A binder for this site on a TonB family protein from Sphingomonadaceae faces a mixed chemical problem. Greasy side chains on the target's helices, strands and loops lie among acidic and basic ones, and covering the first kind risks stranding the second without water or a partner.

The target sequence is: MVRVTFSVEVNGRVSRCRVGRSSGIPELDTLTCNLIEQRFRFRPSTDPVGRAIADEVEYEHEWTVNRR

The starting design, an 88-residue minibinder, is: SDDDYDEEDLRKIARIVLKVLEDHEREIERVRENPGDEEALKEVFEKIVEQAEREMKENGVSDEHKALLAQLIDFFLKPEVAAAPERQ

Backbone model:
């Protein structure tokens, strides 16, 4: 399981993904962030007056691995 | 030991997938900009899987990890995040 934190830009794209809790495999952590930055799209957050704002999101992902 | 996975193989797989995704970044972006074109998505996915499998073989990664590889690529290529997490 890996926990990451990233910014949701005003256009809904993800940036500045960083690892908060490593899966124990640094290369998999990097891949997780890369996949999220390339794949995830969000509805932008808005402030009380309705303007789109950047926001920070925490996400946990569990990779399913097949044991032999 | 219990639940210990071959960490070296996982590192190799992650590195290979990162490289292959980088090599195909423009094709992936094109496909993602055209939602609903399932054939184009499938073609890009198959190219990525084929390239990744080829590199796994070259690096001595066991075929038993192909399910994980497909999982990583499938996760990346899914077209929708409409139910993405919302924060207050």
């Amino acid at each position: 399981m890996v926990r990451v934190t990233f910014s949701v830009e005003v256009n809904g794209r993800v940036s500045r993904c960083r690892v908060g809790r490593s899966s124990g495999i640094p290369e998999l952590d990097t891949l997780t962030c890369n996949l999220i930055e390339q794949r995830f799209r969000f509805r932008p957050s808005t402030d009380p007056v309705g303007r789109a704002i950047a926001d920070e999101v925490e996400y946990e992902h569990e990779w399913t691995v097949n044991r032999r | 030991s219990d639940d210990d996975y071959d960490e070296e193989d996982l590192r190799k797989i992650a590195r290979i997938v990162l490289k292959v995704l980088e090599d195909h970044e423009r094709e992936i972006e094109r496909v993602r900009e055209n939602p609903g074109d399932e054939e184009a998505l499938k073609e890009v996915f198959e190219k990525i899987v084929e390239q990744a499998e080829r590199e796994m073989k070259e690096n001595g990664v066991s075929d038993e990890h192909k399910a994980l590889l497909a999982q990583l690529i499938d996760f990346f290529l899914k077209p929708e995040v409409a139910a993405a997490p919302e924060r207050q």

All structures and binding effects here are model predictions, not experimental findings. Each mutant is made from, and compared with, the best design so far, called the baseline. Edits are always in the binder, and target residues are identified as such.

Is the P79S, A84V mutant predicted to gain or lose affinity?

Result: It is predicted to lose affinity, and the starting design remains the baseline. These loop residues originally only graze target R39 and F42, respectively. The mutant has no reliable pose, so its contacts cannot explain the loss.

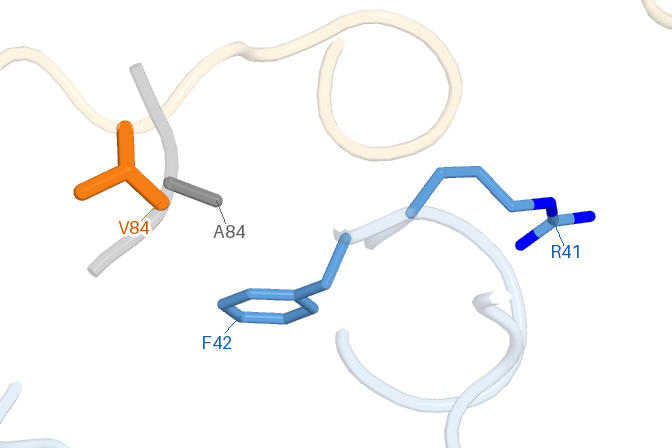
A84V, laid onto the earlier pose near target R41 and F42, with the old side chain gray, the new one orange and target residues blue. These views use one predicted model apiece and draw its polar contacts as dashes; the text counts only contacts that most of the models share.

Which ranks as the stronger predicted binder, the baseline or the E7R, R32I, F76Y, A82N mutant?

Result: The mutant appears stronger and becomes the baseline. In helix 1, R32 sits close to target R39, and I32 keeps that packing while plausibly relieving the charge repulsion. Y76 in helix 3 still meets target L35, Q38 and R39, and its backbone now hydrogen-bonds to that arginine. R7 and N82 make little or no contact. No edit can be credited alone.

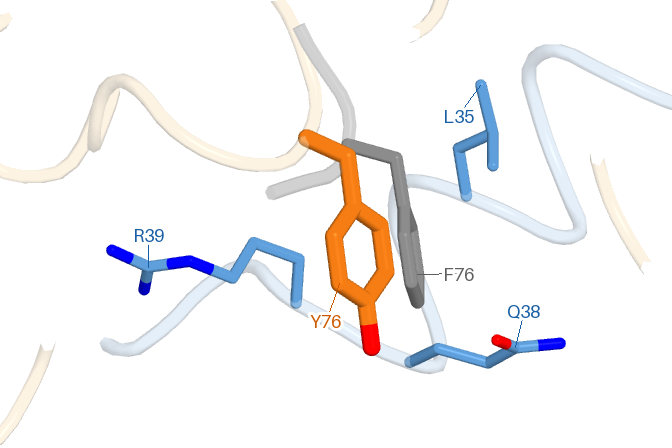
F76Y beside target L35, Q38 and R39.

Is the design a worse binder in the model after Y5Q, A14V, V81I and R87L?

Result: Yes, it is predicted to bind far worse, and the edits are dropped. Beforehand, A14 rests on target L31 and V81 on target R41, while Y5 and R87 are peripheral. No dependable pose emerges afterward, leaving the cause open.

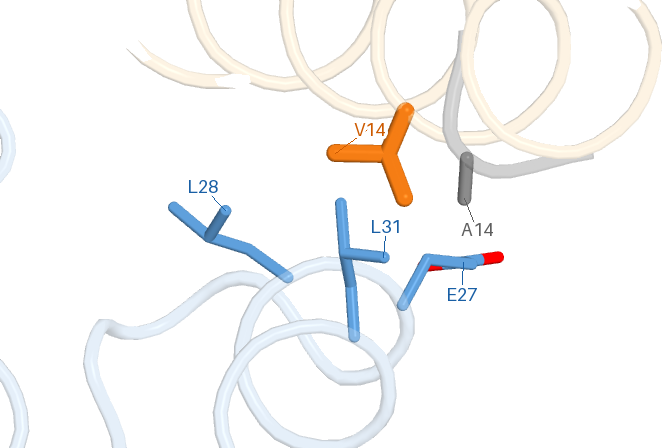
A14V near target E27, L28 and L31.

If the binder carried L10I and E80P, would its predicted binding get stronger?

Result: Yes, it is expected to strengthen, and both edits join the baseline. L10 in helix 1 contacts target I25, whereas I10 also reaches target E27 and L28. In the loop, E80 has no steady partner, but P80 lies against target F40, and neighboring V81 picks up target F40 and Y59. Proline may help by stiffening the loop and offering a nonpolar ring to an aromatic one.

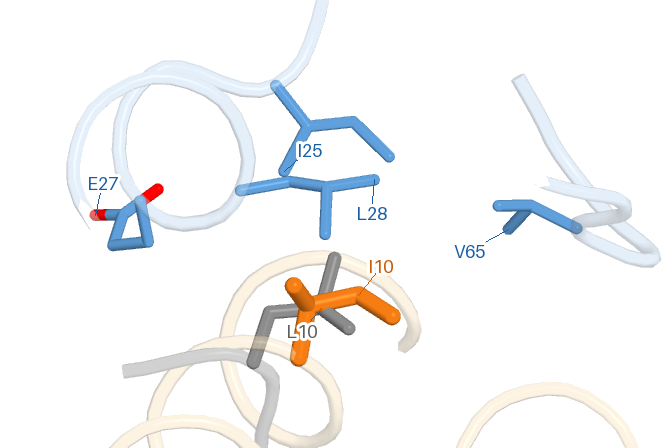
L10I among target I25, E27, L28 and V65.

Could I32Y and P85D cost the binder some of its modelled grip?

Result: Yes, the predicted grip loosens, so the baseline stays. Y32 meets target R39 just as I32 does, and D85, like the proline, only brushes target R43, forming no salt bridge. V81 loses target F40, which may hint at a disturbed loop, but the edited positions explain little.

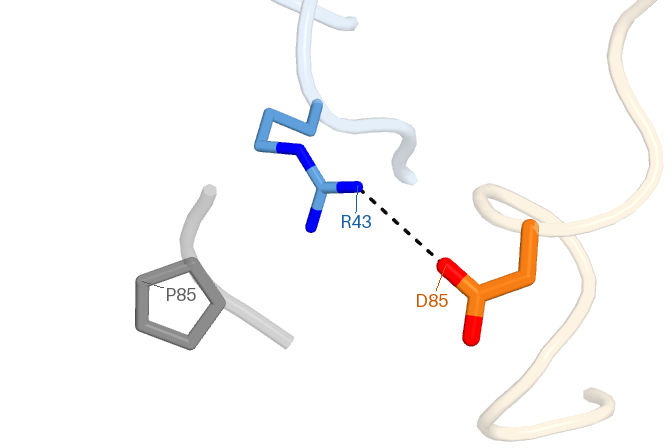
P85D near target R43, with the old binder laid onto the new pose.

How do A14V, F75W, Y76F and E86A affect computed recognition of the target?

Result: Predicted recognition suffers, and none is kept. V14 extends beyond target L31 to E27 and L28. W75 occupies the phenylalanine's hydrophobic patch and adds target T32, F76 retains the backbone bond to target R39, and A86 gives up target R43. Elsewhere, binder E64, Q71 and V81 lose contacts, so the extra bulk may unsettle the fit.

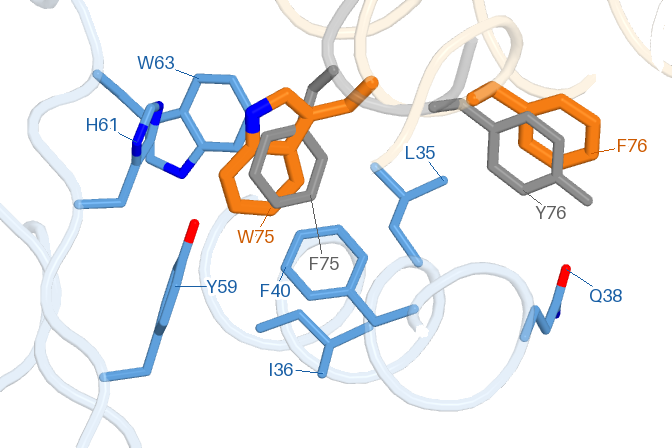
F75W and Y76F with target L35, I36, Q38, F40, Y59, H61 and W63.

Should R11S, Q71N, P80R and A84L raise or lower predicted affinity?

Result: A large loss is predicted, and the baseline is unchanged. S11 trades a salt bridge with target E27 for a hydrogen bond. Q71 in helix 3 packs against target W63 and T64 and hydrogen-bonds to the T64 backbone, but the shorter asparagine hardly reaches either. R80 still meets target F40, and L84 gains target F42. The two weakened polar anchors are plausible causes.

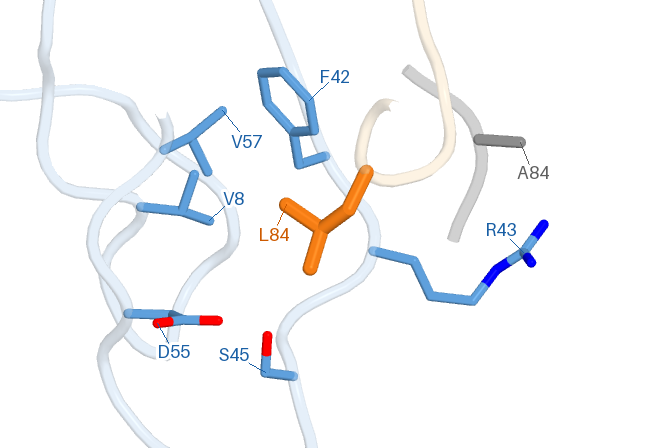
A84L near target V8, F42, R43 and V57, with the old binder laid onto the new pose.

Between the baseline and the L21I, I32V, L68M, P80L mutant, which is expected to bind more strongly?

Result: The baseline, by a wide predicted margin, so it stays. Its L21 skims target L35, I32 meets target R39, L68 lies on target W63 and V65, and P80 covers target F40. The replacements are all nonpolar too, yet the mutant cannot be placed with confidence, and the responsible edit is unknown.

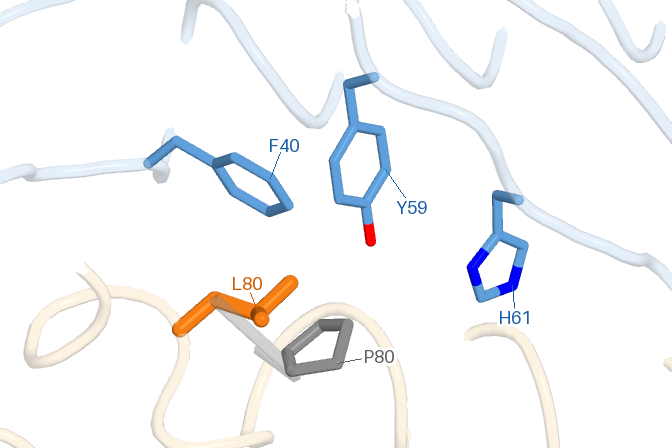
P80L near target F40, Y59 and H61.

Do A14I, N59Q, P85L and E86L make a worse binder in the prediction?

Result: Yes, modelled binding is worse, and the set is discarded. I14 adds target E27 and L28 to L31, and L86 leaves target R43 for V8, F42 and V57. Neither Q59 in helix 2 nor L85 has a steady partner. The new packing may fail to offset the loss of binder E64's backbone bond to target N66 and of F75's contact with target Y59.

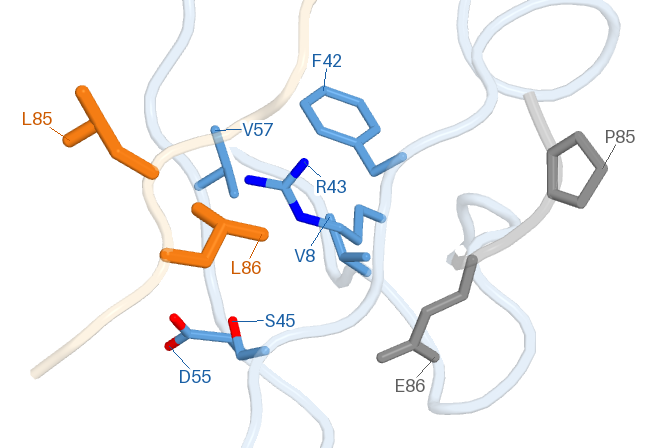
E86L and P85L near target V8, F42, R43 and V57, with the old binder laid onto the new pose.

With L18W, L72M, P85A and E86A, would modelled binding strengthen?

Result: No, it is predicted to weaken, and the baseline stands. W18 in helix 1 spreads from target L31 to N34, L35 and Q38, and M72 keeps the leucine's partners, target L31 and W63. However, both loop alanines lose touch with target R43, and binder L68 leaves target V65. These losses may outweigh the tryptophan's added coverage.

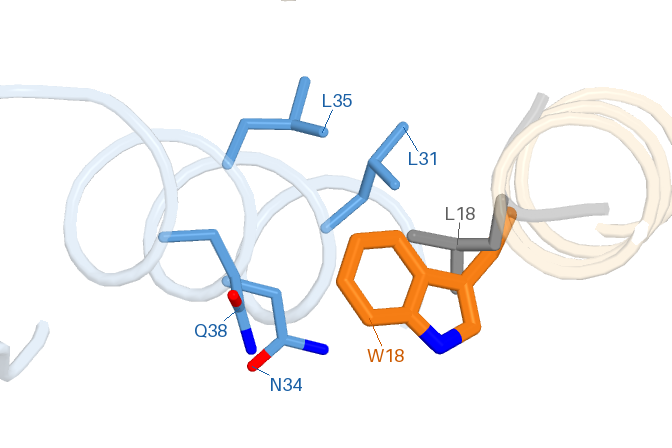
L18W beside target L31, N34, L35 and Q38.

Might Y5L, V17L, A83G and E86A loosen the predicted grip?

Result: No, the modelled grip tightens, making this the baseline. In helix 1, L17 reaches target L35 where valine has no steady contact, while position 5 stays uninvolved. A86 swaps side-chain packing on target R43 for a bond between their backbones and touches target V8. E86A forms no such bond in the earlier mutants, so the flexibility of G83, or the retained P85, may help the loop settle.

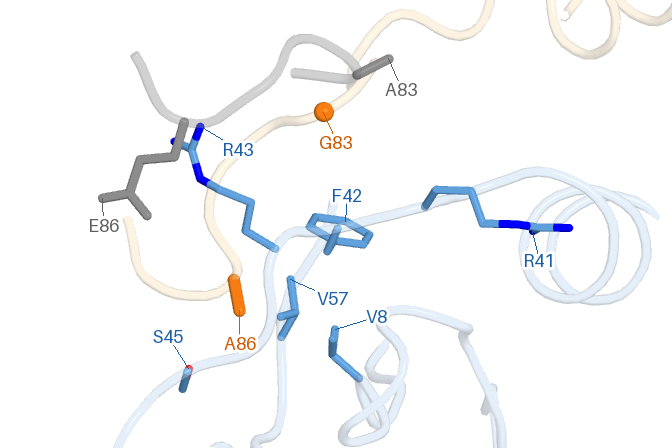
E86A and A83G near target V8, R41, F42 and R43, with the old binder laid onto the new pose.

What happens to modelled recognition with A67M, Q71Y, G83K and R87N?

Result: It is predicted to suffer badly, and the edits are set aside. They replace two lightly contacting small residues, the glutamine bonded to target T64, and the arginine paired with target D55. Losing those polar links could matter, but there is no trustworthy pose to confirm it.

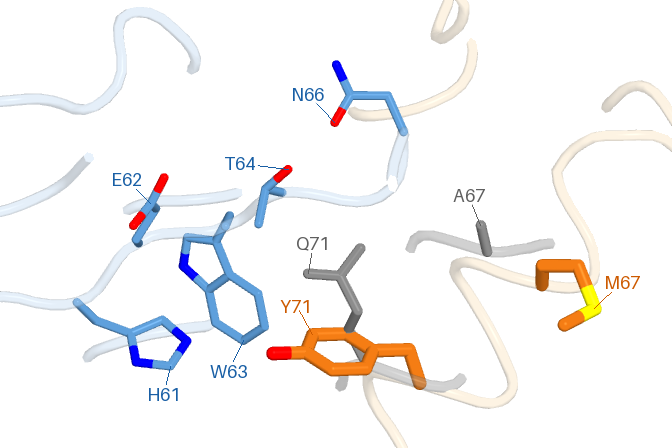
Q71Y and A67M near target H61, W63, T64 and N66.

Is A14I alone expected to gain or lose affinity?

Result: It is expected to gain affinity and enters the baseline. Alanine touches only target L31, whereas isoleucine spans target E27 and L31. Binder L17 now meets target L31 too, and V81 forms a backbone bond with target R41, although R7 and I10 shed some packing. Better filling of space against the target helix is a reasonable inference. The earlier losses with isoleucine or valine here may reflect their companion edits or different backgrounds.

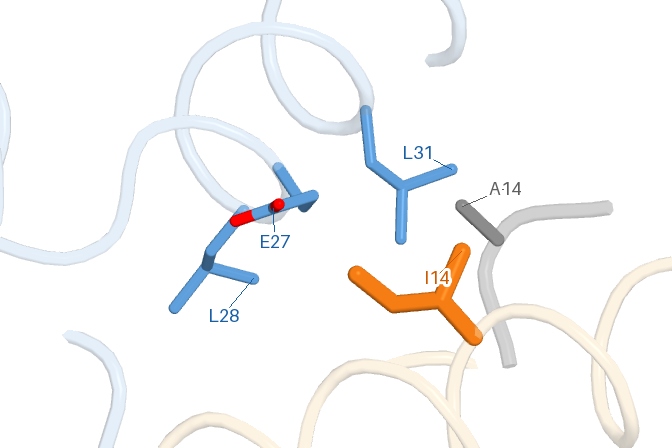
A14I against target E27, L28 and L31.

How does the L77G, A84N mutant rank against the baseline in predicted binding?

Result: The baseline is predicted to bind far more strongly and is retained. L77 only grazes target R39, but glycine there could destabilize the end of helix 3. N84 touches target F42 and lacks the alanine's backbone bond to target R43. The whole pose shifts, taking binder L72 off target L31 and W63, so the damage appears to spread well beyond the edits.

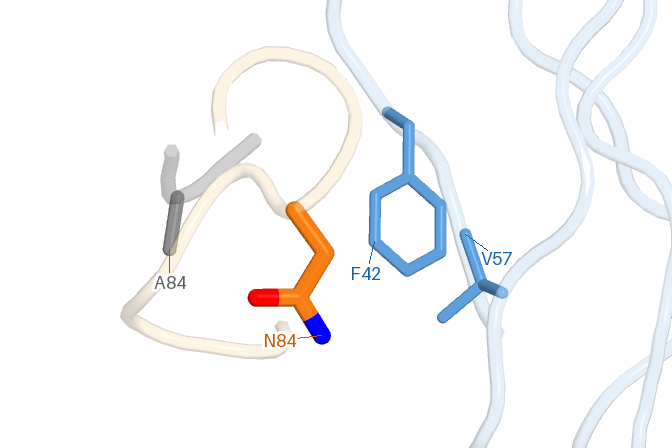
A84N near target F42 and V57, with the old binder laid onto the new pose.

Is computed binding worse after D3S and L18W?

Result: No, it is predicted to be better, and both edits carry forward. Position 3 makes no steady contact before or after. L18 now scarcely reaches target L31, while the broad tryptophan ring covers target L31, L35 and Q38. That makes W18 the likelier contributor, with its earlier setback perhaps due to accompanying edits, though it is not tested alone.

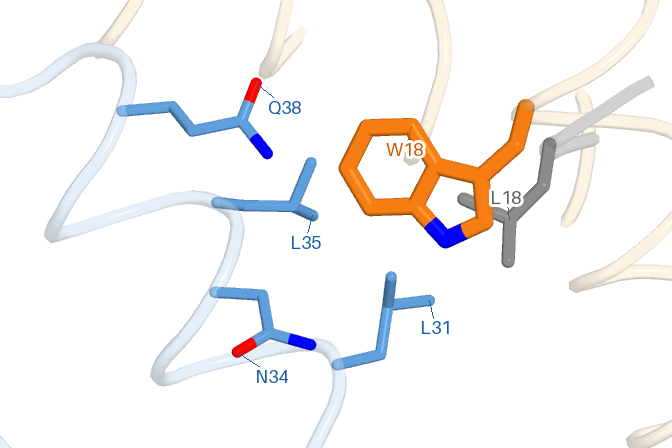
L18W along target L31, N34, L35 and Q38.

Would R7M, H65V, A67Q and G83V strengthen binding in the model?

Result: No, predicted binding weakens sharply, and the baseline holds. M7 touches target I25 but forfeits the arginine's salt bridge with target E27. Binder V65 cannot make the histidine's hydrogen bond to the target backbone, and Q67 loses the alanine's contact with target R67. V83 meets target F42, but the backbone bonds from positions 81, 83 and 84 to target R41 and R43 vanish, suggesting that valine disrupts the loop's alignment.

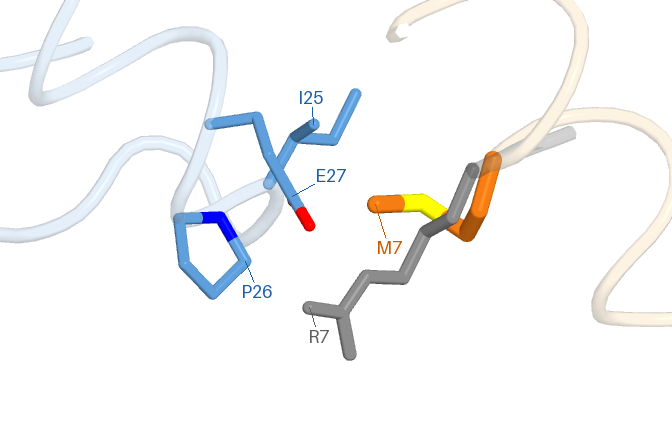
R7M near target I25, P26 and E27.

Could Q71Y by itself cost the binder some predicted grip?

Result: Yes, the modelled grip loosens greatly, and glutamine stays. Tyrosine keeps contact with target W63 and hydrogen-bonds to target H61, but abandons target T64 and its backbone. Binder F75 also loses target I36 and W63, and V81 loses its bond to target R41. The ring seems to disturb neighboring packing, and its new hydrogen bond appears a poor substitute.

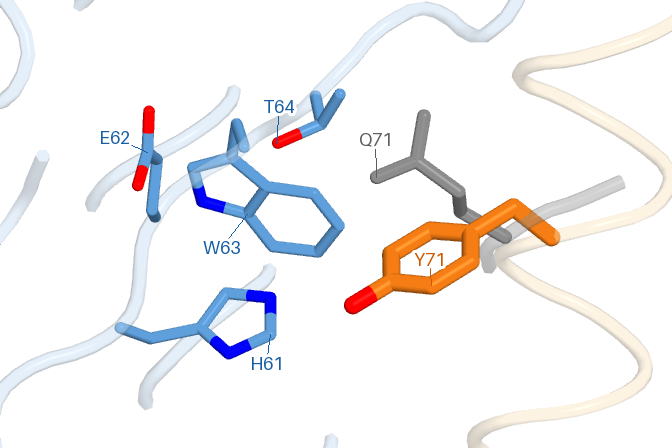
Q71Y among target H61, E62, W63 and T64.

What effect do Q71L and P85M have on predicted recognition?

Result: Recognition is expected to suffer, and neither is adopted. Leucine retains target W63 but has no polar group for the target T64 backbone. M85 lies on target R43 as proline does, yet adjacent A86 loses target V8 and its backbone bond to target R43. Either edit could contribute, and glutamine's length and amide together may explain why shorter, aromatic and aliphatic replacements all appear in weaker predicted binders.

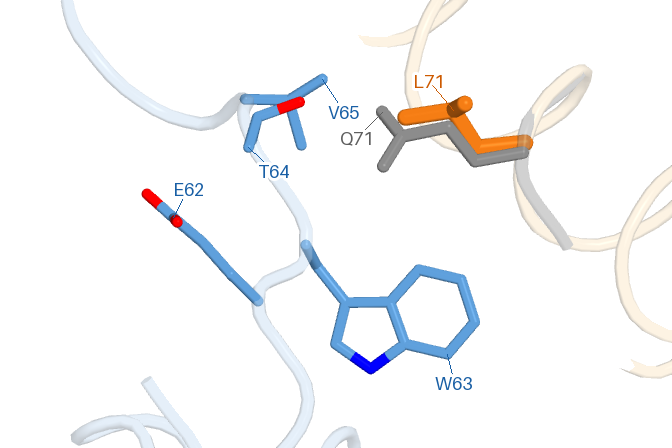
Q71L near target E62, W63, T64 and V65.

The best design overall is the baseline established by D3S and L18W. It is predicted to bind far better than the start, with a confidently modelled interface.

Its sequence is: SDSDLDREDIRKIIRILWKVLEDHEREIERVIENPGDEEALKEVFEKIVEQAEREMKENGVSDEHKALLAQLIDFYLKPPVNGAPARQ

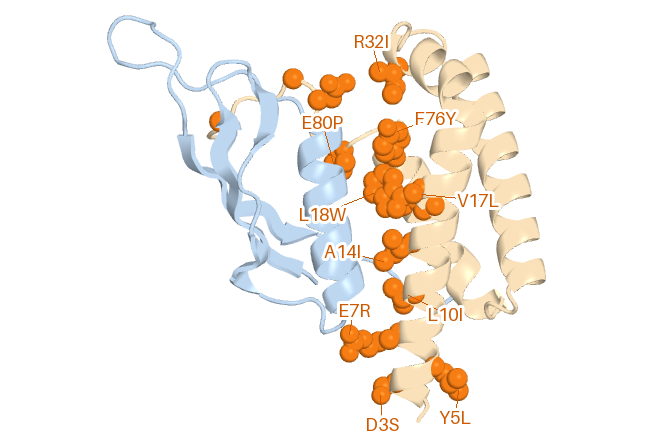
The final complex, with the target pale blue, the binder pale orange and side chains that differ from the start as orange spheres.

What does this target want from a binder? The predictions favor ample hydrophobic side chains along helix 1: I10 against target I25, and I14, L17 and W18 around target L31. Arginines at 7 and 11 pair with target E27, and uncharged I32 suits target R39. In helix 3, L68, L72 and F75 cover the nonpolar surface around target W63, Y76 meets target R39, and H65 and Q71 bond to the target backbone.

In the loop, the predictions favor P80 and V81 on target F40, small residues at 83, 84 and 86 whose backbones pair with target R41 and R43, proline at 85, and R87 opposite target D55.

Tyrosine at 71 is the clearest thing to avoid. Enlarging 83 or 84, replacing the loop prolines and removing salt bridges also look unfavorable, though that evidence comes from combined edits. Added packing is not enough in these predictions when it comes at the expense of backbone bonds and existing contacts.